Engineer: The target is acylphosphatase from Leptospiraceae: MDSASPQISSLRIVVHGRVQGVGFRQFTAGKARQYRIRGQVRNMPDGTVECIALADEATMKRFLADLQKGPLFSRVDRVITEKIQATEVPDFRIVY

The starting nanobody, with both chains numbered sequentially, is: EVQLVESGGGLVQAGGSLRLSCVASGISISGDMMAWYRQPPGNERDWVATIGRRLIAYADSVKGRFTVSRDNAKNTLYLQMNSLEPEDTATYYCWDQLNDIWGQGTLVTVSS

Backbone model:
Amino acid sequence: MDSASPQISSLRIVVHGRVQGVGFRQFTAGKARQYRIRGQVRNMPDGTVECIALADEATMKRFLADLQKGPLFSRVDRVITEKIQATEVPDFRIVY
Amino acid sequence: EVQLVESGGGLVQAGGSLRLSCVASGISISGDMMAWYRQPPGNERDWVATIGRRLIAYADSVKGRFTVSRDNAKNTLYLQMNSLEPEDTATYYCWDQLNDIWGQGTLVTVSS
């Protein structure tokens, strides 16, 4: 059942920089929970953090701005986004 | 020995279909997050699709045309590619993200 909210966008977000081992996944999950974003976040073997996020456009913009800042000991060099089609999930989780 | 082996590539006319297979040996891919990537000639490797326990996701460029699936009993990942376009020409790779293992790739050429 649709809510009265704007349309949902789905993005694959890849965060480059010093973003592993600095609490980035926990930071991302915290923001997702705050904004009620569905999806997942994980560390990639190449040192990046990948996030799949399902949210309306306004919420997505706020989320991306937070990811660009990152948690205290991170350095975010680049955030790459890509429109995707994803199956619905009920929550946001850190996956491995 | 652990490996992923892609097959099913070839030359196909635009509008046609192919099904790619990725057979794993030496590991079980059951429940692993797996992905398809492609590398167009002269370009970097692009993400195509991901399949995991929780979700399936596709690049917008292949939306509605490609379907990723997995047969755990055969330890095989599939990519069904329909309505192929010349822009889909690439070497296609499967990736087991948990184990960080790539296949050697299978070439798909889509002629106009």

Analyst: Every structure and outcome here comes from computation, not from an assay.

Engineer: The first step is Y to R at position 58 in CDR2, where Y58 pairs backbone to backbone with target Q85. Does that leave affinity intact?

Analyst: Predicted affinity actually increases, so R58 is carried forward. The backbone pairing stays, and binder D60 gains a hydrogen bond to target Q85, which may explain the gain.

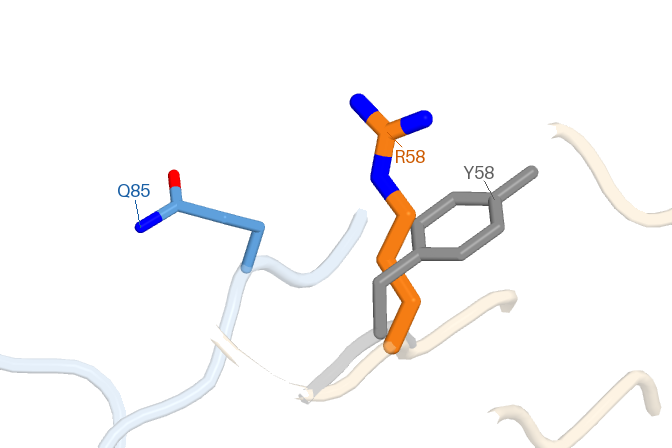
Y to R at position 58 beside target Q85, with the old side chain gray, the new one orange and target residues blue. Here and below, any dashes link polar atoms that lie close in one sampled model; the text follows the consensus of the predictions, so the two can differ.

Engineer: Binder G52 in CDR2 has no steady target contact. How does G to H at position 52 change binding?

Analyst: It erodes predicted binding severely and is dropped. No reliable pose emerges in this background, and the contacts don't explain why.

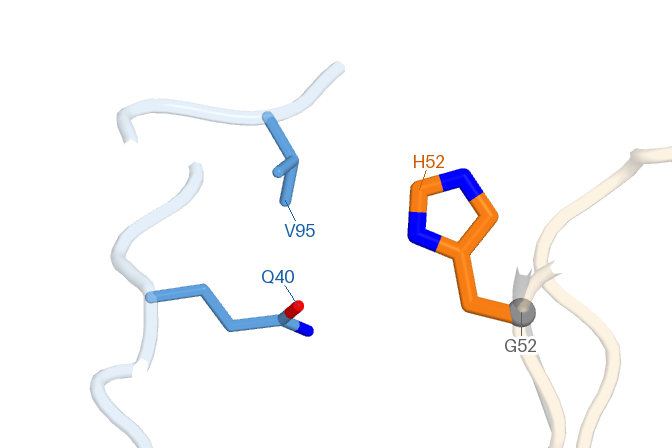
G to H at position 52, overlaid on the earlier pose near target Q40 and V95.

Engineer: Consider A to R at position 57, where the CDR2 alanine rests against target A86. Worth it?

Analyst: Probably not; binding is predicted to fall steeply, so A57 stays. The binder has no convincing placement, perhaps because arginine cannot fit a space suited to a methyl group.

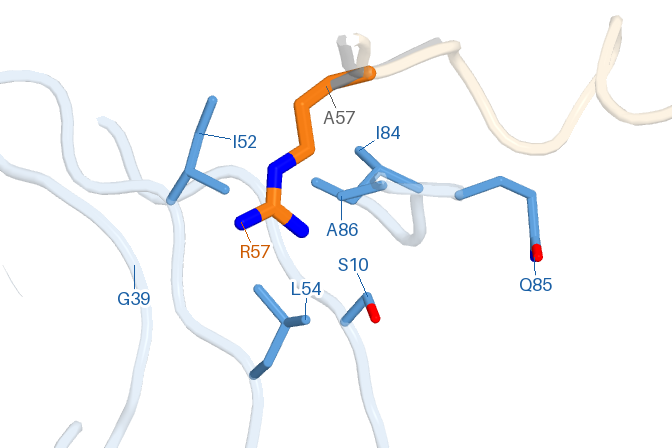
A to R at position 57, overlaid on the earlier pose near target I52, I84 and A86.

Engineer: In CDR3, Q97 lies against target R42 and hydrogen-bonds to it and to the backbone of target N43. Does Q to D at position 97 make the binder less effective?

Analyst: Yes, far less in the prediction, so Q97 stays. The pose becomes uncertain. An acid beside arginine looks attractive, but aspartate is shorter and lacks glutamine's hydrogen-bond donor, which may matter here.

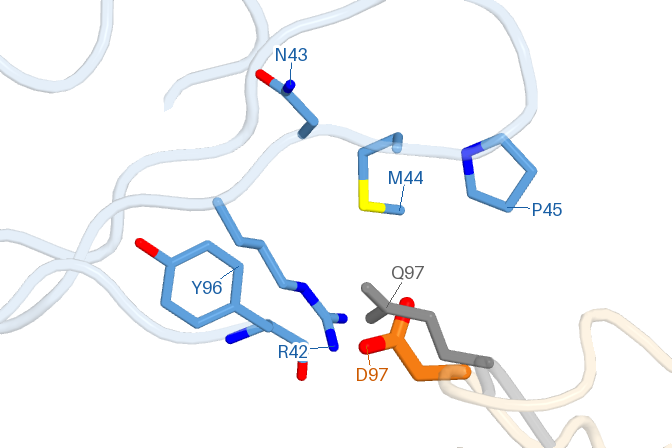
Q to D at position 97, overlaid on the earlier pose near target R42 and N43.

Engineer: Next, in CDR2, are T to W at position 50, R to L at position 54 and I to L at position 56. T50 grazes target R42, and I56 bonds through its backbone to target T87. R54 touches target G39, V89 and R93 and forms a salt bridge with target D91. Does affinity hold?

Analyst: No, predicted affinity drops sharply, and all are discarded. With no dependable pose, added bulk at 50 and lost polar bonds at 54 are both plausible causes.

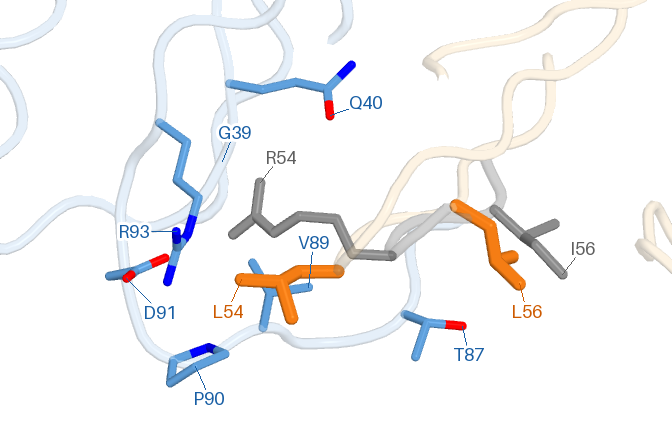
R to L at position 54 and I to L at position 56, near target T87, D91 and R93.

Engineer: What is the effect of S to T at position 28 with R to Y at position 58? S28 in CDR1 makes no lasting contact, while R58 pairs with target Q85.

Analyst: Predicted binding weakens, and neither is kept. T28 also stays off the target, and Y58 retains the backbone pairing. The reversal at 58 is the likelier cause, since arginine beat tyrosine when changed alone.

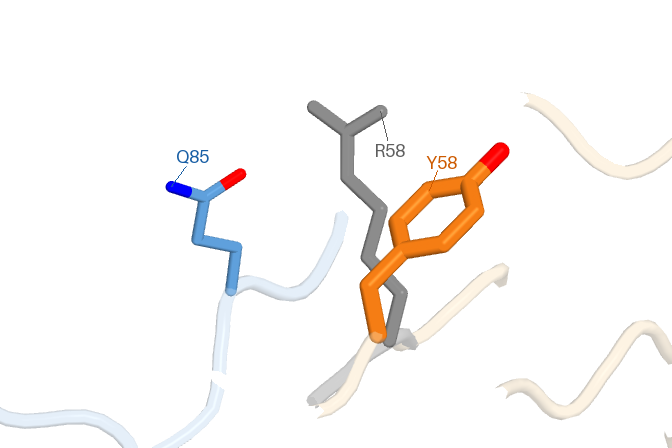
R to Y at position 58 beside target Q85.

Engineer: Take S to T at position 28, R to G at position 53 and Q to K at position 97. Of the old residues, only Q97 steadily touches the target, at R42 and N43. Worth making?

Analyst: Probably not; a large loss is predicted, and the set is dropped. T28 and G53 make no steady contacts, and K97 lies against target P45 instead. The lost hydrogen bonds may contribute, but glycine could also loosen CDR2.

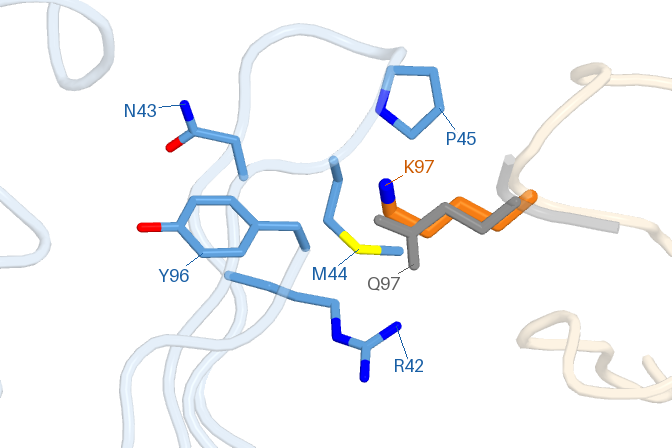
Q to K at position 97 near target R42, N43 and P45.

Engineer: Binder L55 in CDR2 nestles against target Q40, I52 and V89, and D100 in CDR3 touches target P45. Do L to F at position 55 and D to E at position 100 impair binding?

Analyst: Yes, heavily in the prediction, so both are left behind. No trustworthy pose remains. The aromatic ring may overfill leucine's site, though E100 could share the blame.

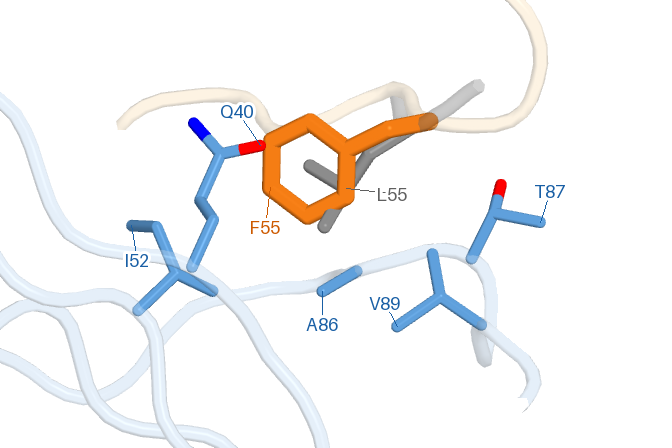
L to F at position 55 near target Q40, I52 and V89.

Engineer: Does affinity survive L to S at position 55 with A to L at position 59? L55 has those same contacts, and A59 brushes target E82 and K83.

Analyst: No, computed affinity plunges, and neither is retained. The binder finds no settled position. Serine may leave the hydrophobic patch uncovered, or L59 may crowd the interface.

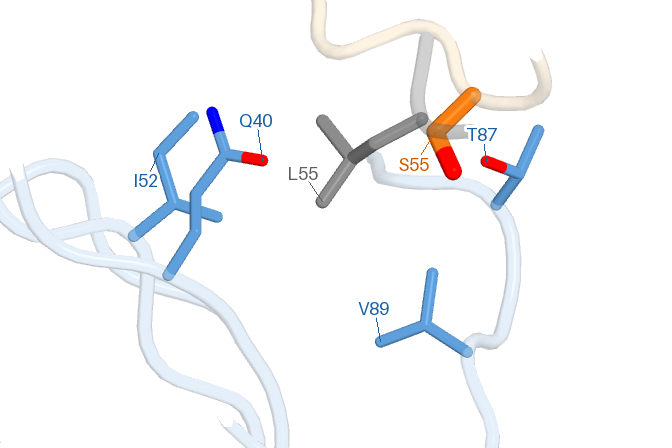
L to S at position 55, overlaid on the earlier pose near target Q40, I52 and V89.

Engineer: M33 in CDR1 leans on target R42, and I56 makes backbone bonds to target T87. What do M to D at position 33 and I to H at position 56 do?

Analyst: They boost predicted binding and join R58 in the best design so far. D33 adds a salt bridge to target R42, while H56 keeps the backbone bonds and also presses against target T87. Either the charge pairing or the extra packing could be responsible.

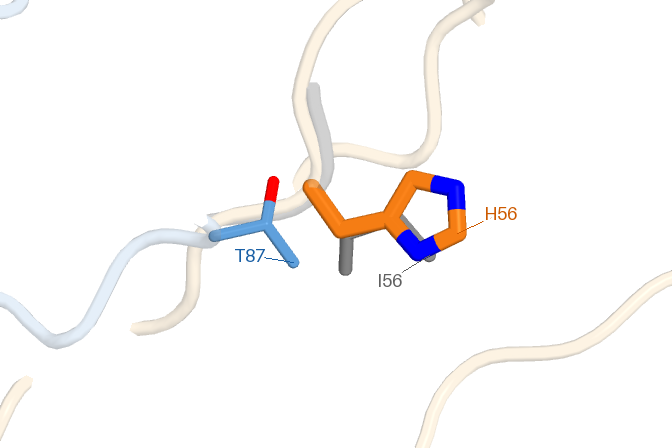
I to H at position 56 beside target T87.

Engineer: Consider G to H at position 52, Q to K at position 97 and L to D at position 98. G52 and L98 lack steady contacts, while Q97 bonds to target R42. Worth it?

Analyst: Probably, yes. A gain is predicted, and all are carried forward. H52 hydrogen-bonds to target Q40 and touches target V95. K97 contacts target R42 and forms a salt bridge with target E50, while D98 forms one with target R42. Binder D33 gains a bond to target Q40, though it now sits near the like-charged target E50. Binder T50 meets target I52, and binder R54 loses its bonds to target G39 and D91.

H52 and K97 both appeared in losing designs, so their value seems to depend on their neighbors, possibly the acids at binder positions 33 and 98.

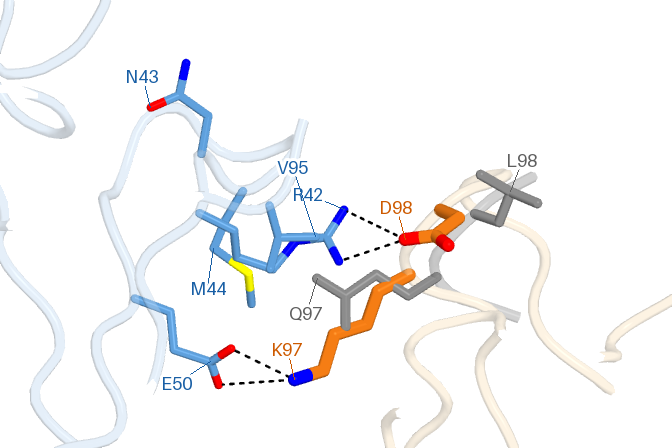
Q to K at position 97 and L to D at position 98, near target R42 and E50.

Engineer: Binder K97 touches target R42 and pairs with target E50. Does K to E at position 97 make the binder less effective?

Analyst: Yes, much less by prediction, so K97 stays. The pose is unreliable. Glutamate probably replaces attraction to target E50 with repulsion, which may also be why aspartate fared poorly here.

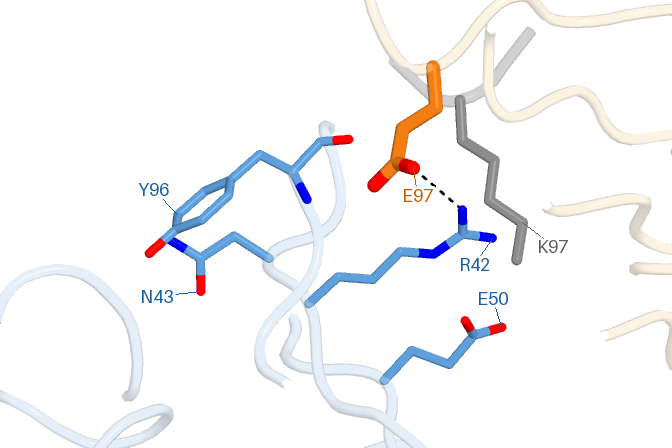
K to E at position 97 near target R42 and E50.

Engineer: Next are K to R at position 97, D to S at position 98 and D to P at position 100. The old residues contact target R42 and E50, R42, and P45, respectively. Is affinity preserved?

Analyst: No, modelled affinity falls a long way, and the set is discarded. R97 shifts to target V95 and Y96, close to the like-charged target R42. S98 loses contact, P100 still touches target P45, and binder Y37 loses its bond to target R12. Losing the CDR3 salt bridges is a plausible cause, but no substitution is isolated.

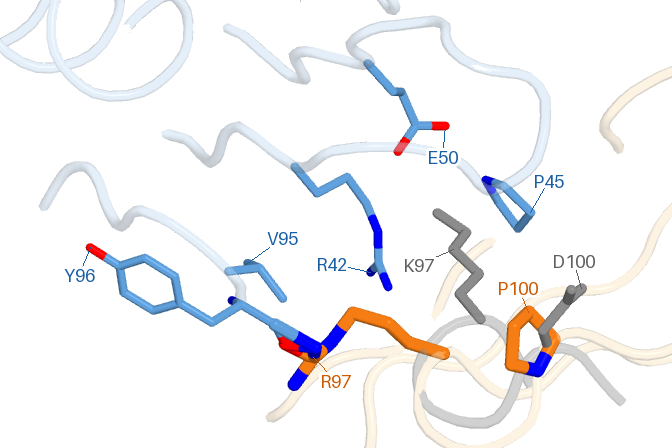
K to R at position 97 and D to P at position 100, near target R42, P45, E50 and Y96.

Engineer: How do H to G at position 52 and R to N at position 54 affect binding? H52 contacts target Q40 and V95, and R54 now contacts target T87 and P90.

Analyst: They erode predicted binding greatly, so neither stays. N54 hydrogen-bonds to target Q40 and R93, but G52 makes no steady contact. Binder D33 also loses target Q40, and binder T50 loses target I52. The new bonds apparently cannot replace that network.

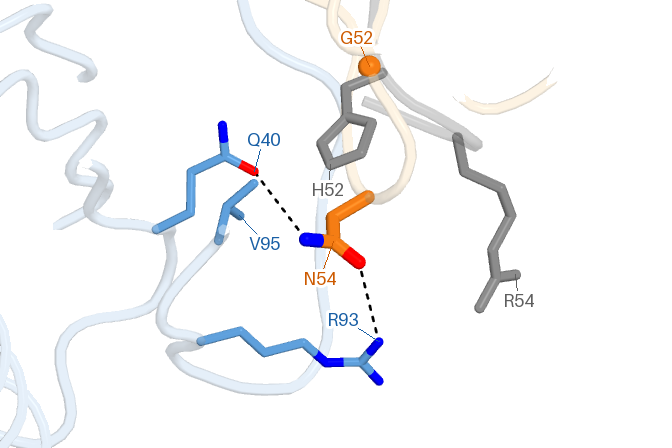
R to N at position 54 and H to G at position 52, with the old binder overlaid on the new pose near target Q40, R93 and V95.

Engineer: Binder D33 bonds to target Q40 and R42 but lies near target E50. Is D to L at position 33 worthwhile?

Analyst: Probably not; a steep fall is predicted, so D33 remains. No credible pose forms. Its salt bridge and hydrogen bond likely outweigh any repulsion from target E50, and leucine can make neither.

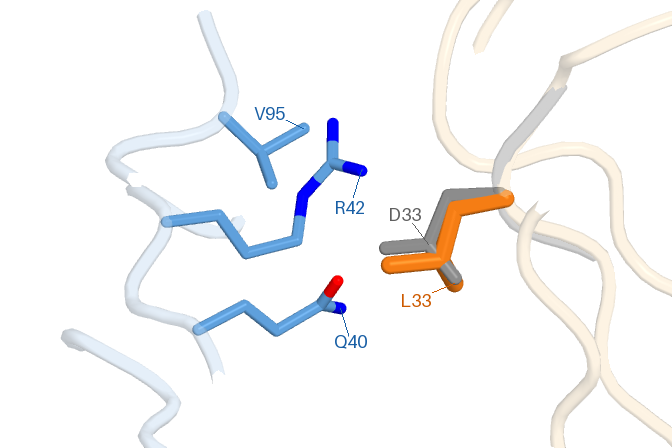
D to L at position 33, overlaid on the earlier pose near target Q40 and R42.

Engineer: Binder T50 touches target I52, and L55 touches target Q40, I52 and V89. Do T to P at position 50 and L to G at position 55 weaken the binder?

Analyst: Yes, predicted binding is far weaker, and both are dropped. The binding mode is unresolved. Proline may distort the strand, while glycine removes leucine's packing.

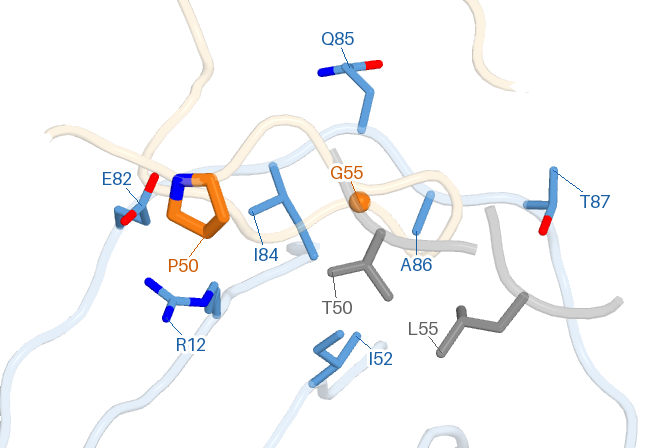
L to G at position 55 and T to P at position 50, overlaid on the earlier pose near target I52, A86 and T87.

Engineer: Which design is best overall?

Analyst: The one carrying D33, H52, H56, R58, K97 and D98, which has a confidently modelled interface and is predicted to bind far better than the start: EVQLVESGGGLVQAGGSLRLSCVASGISISGDDMAWYRQPPGNERDWVATIHRRLHARADSVKGRFTVSRDNAKNTLYLQMNSLEPEDTATYYCWDKDNDIWGQGTLVTVSS

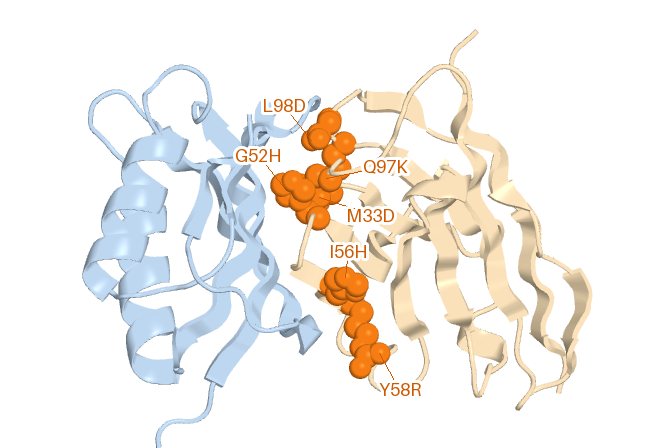
The final complex, with the target pale blue, the binder pale orange and side chains that differ from the start as orange spheres.

Engineer: What does this target want from a binder?

Analyst: The predictions favor complementary charges around target R42 and E50: aspartates at binder positions 33 and 98, and lysine at 97. With those present, they favor binder H52 against target Q40 and V95.

They also favor backbone pairing from binder H56, R58 and D60 to target T87, Q85 and K83, with a small residue at 57 and leucine at 55 covering target I52 and V89. Binder Y37 and W47 at target R12, and W95 at target M44 and P45, complete the interface but are never varied.

They disfavor an acid at binder position 97, arginine at 57 and, within the finished charge network, leucine at 33. Replacing L55 also looks risky, though it is only ever changed alongside other substitutions.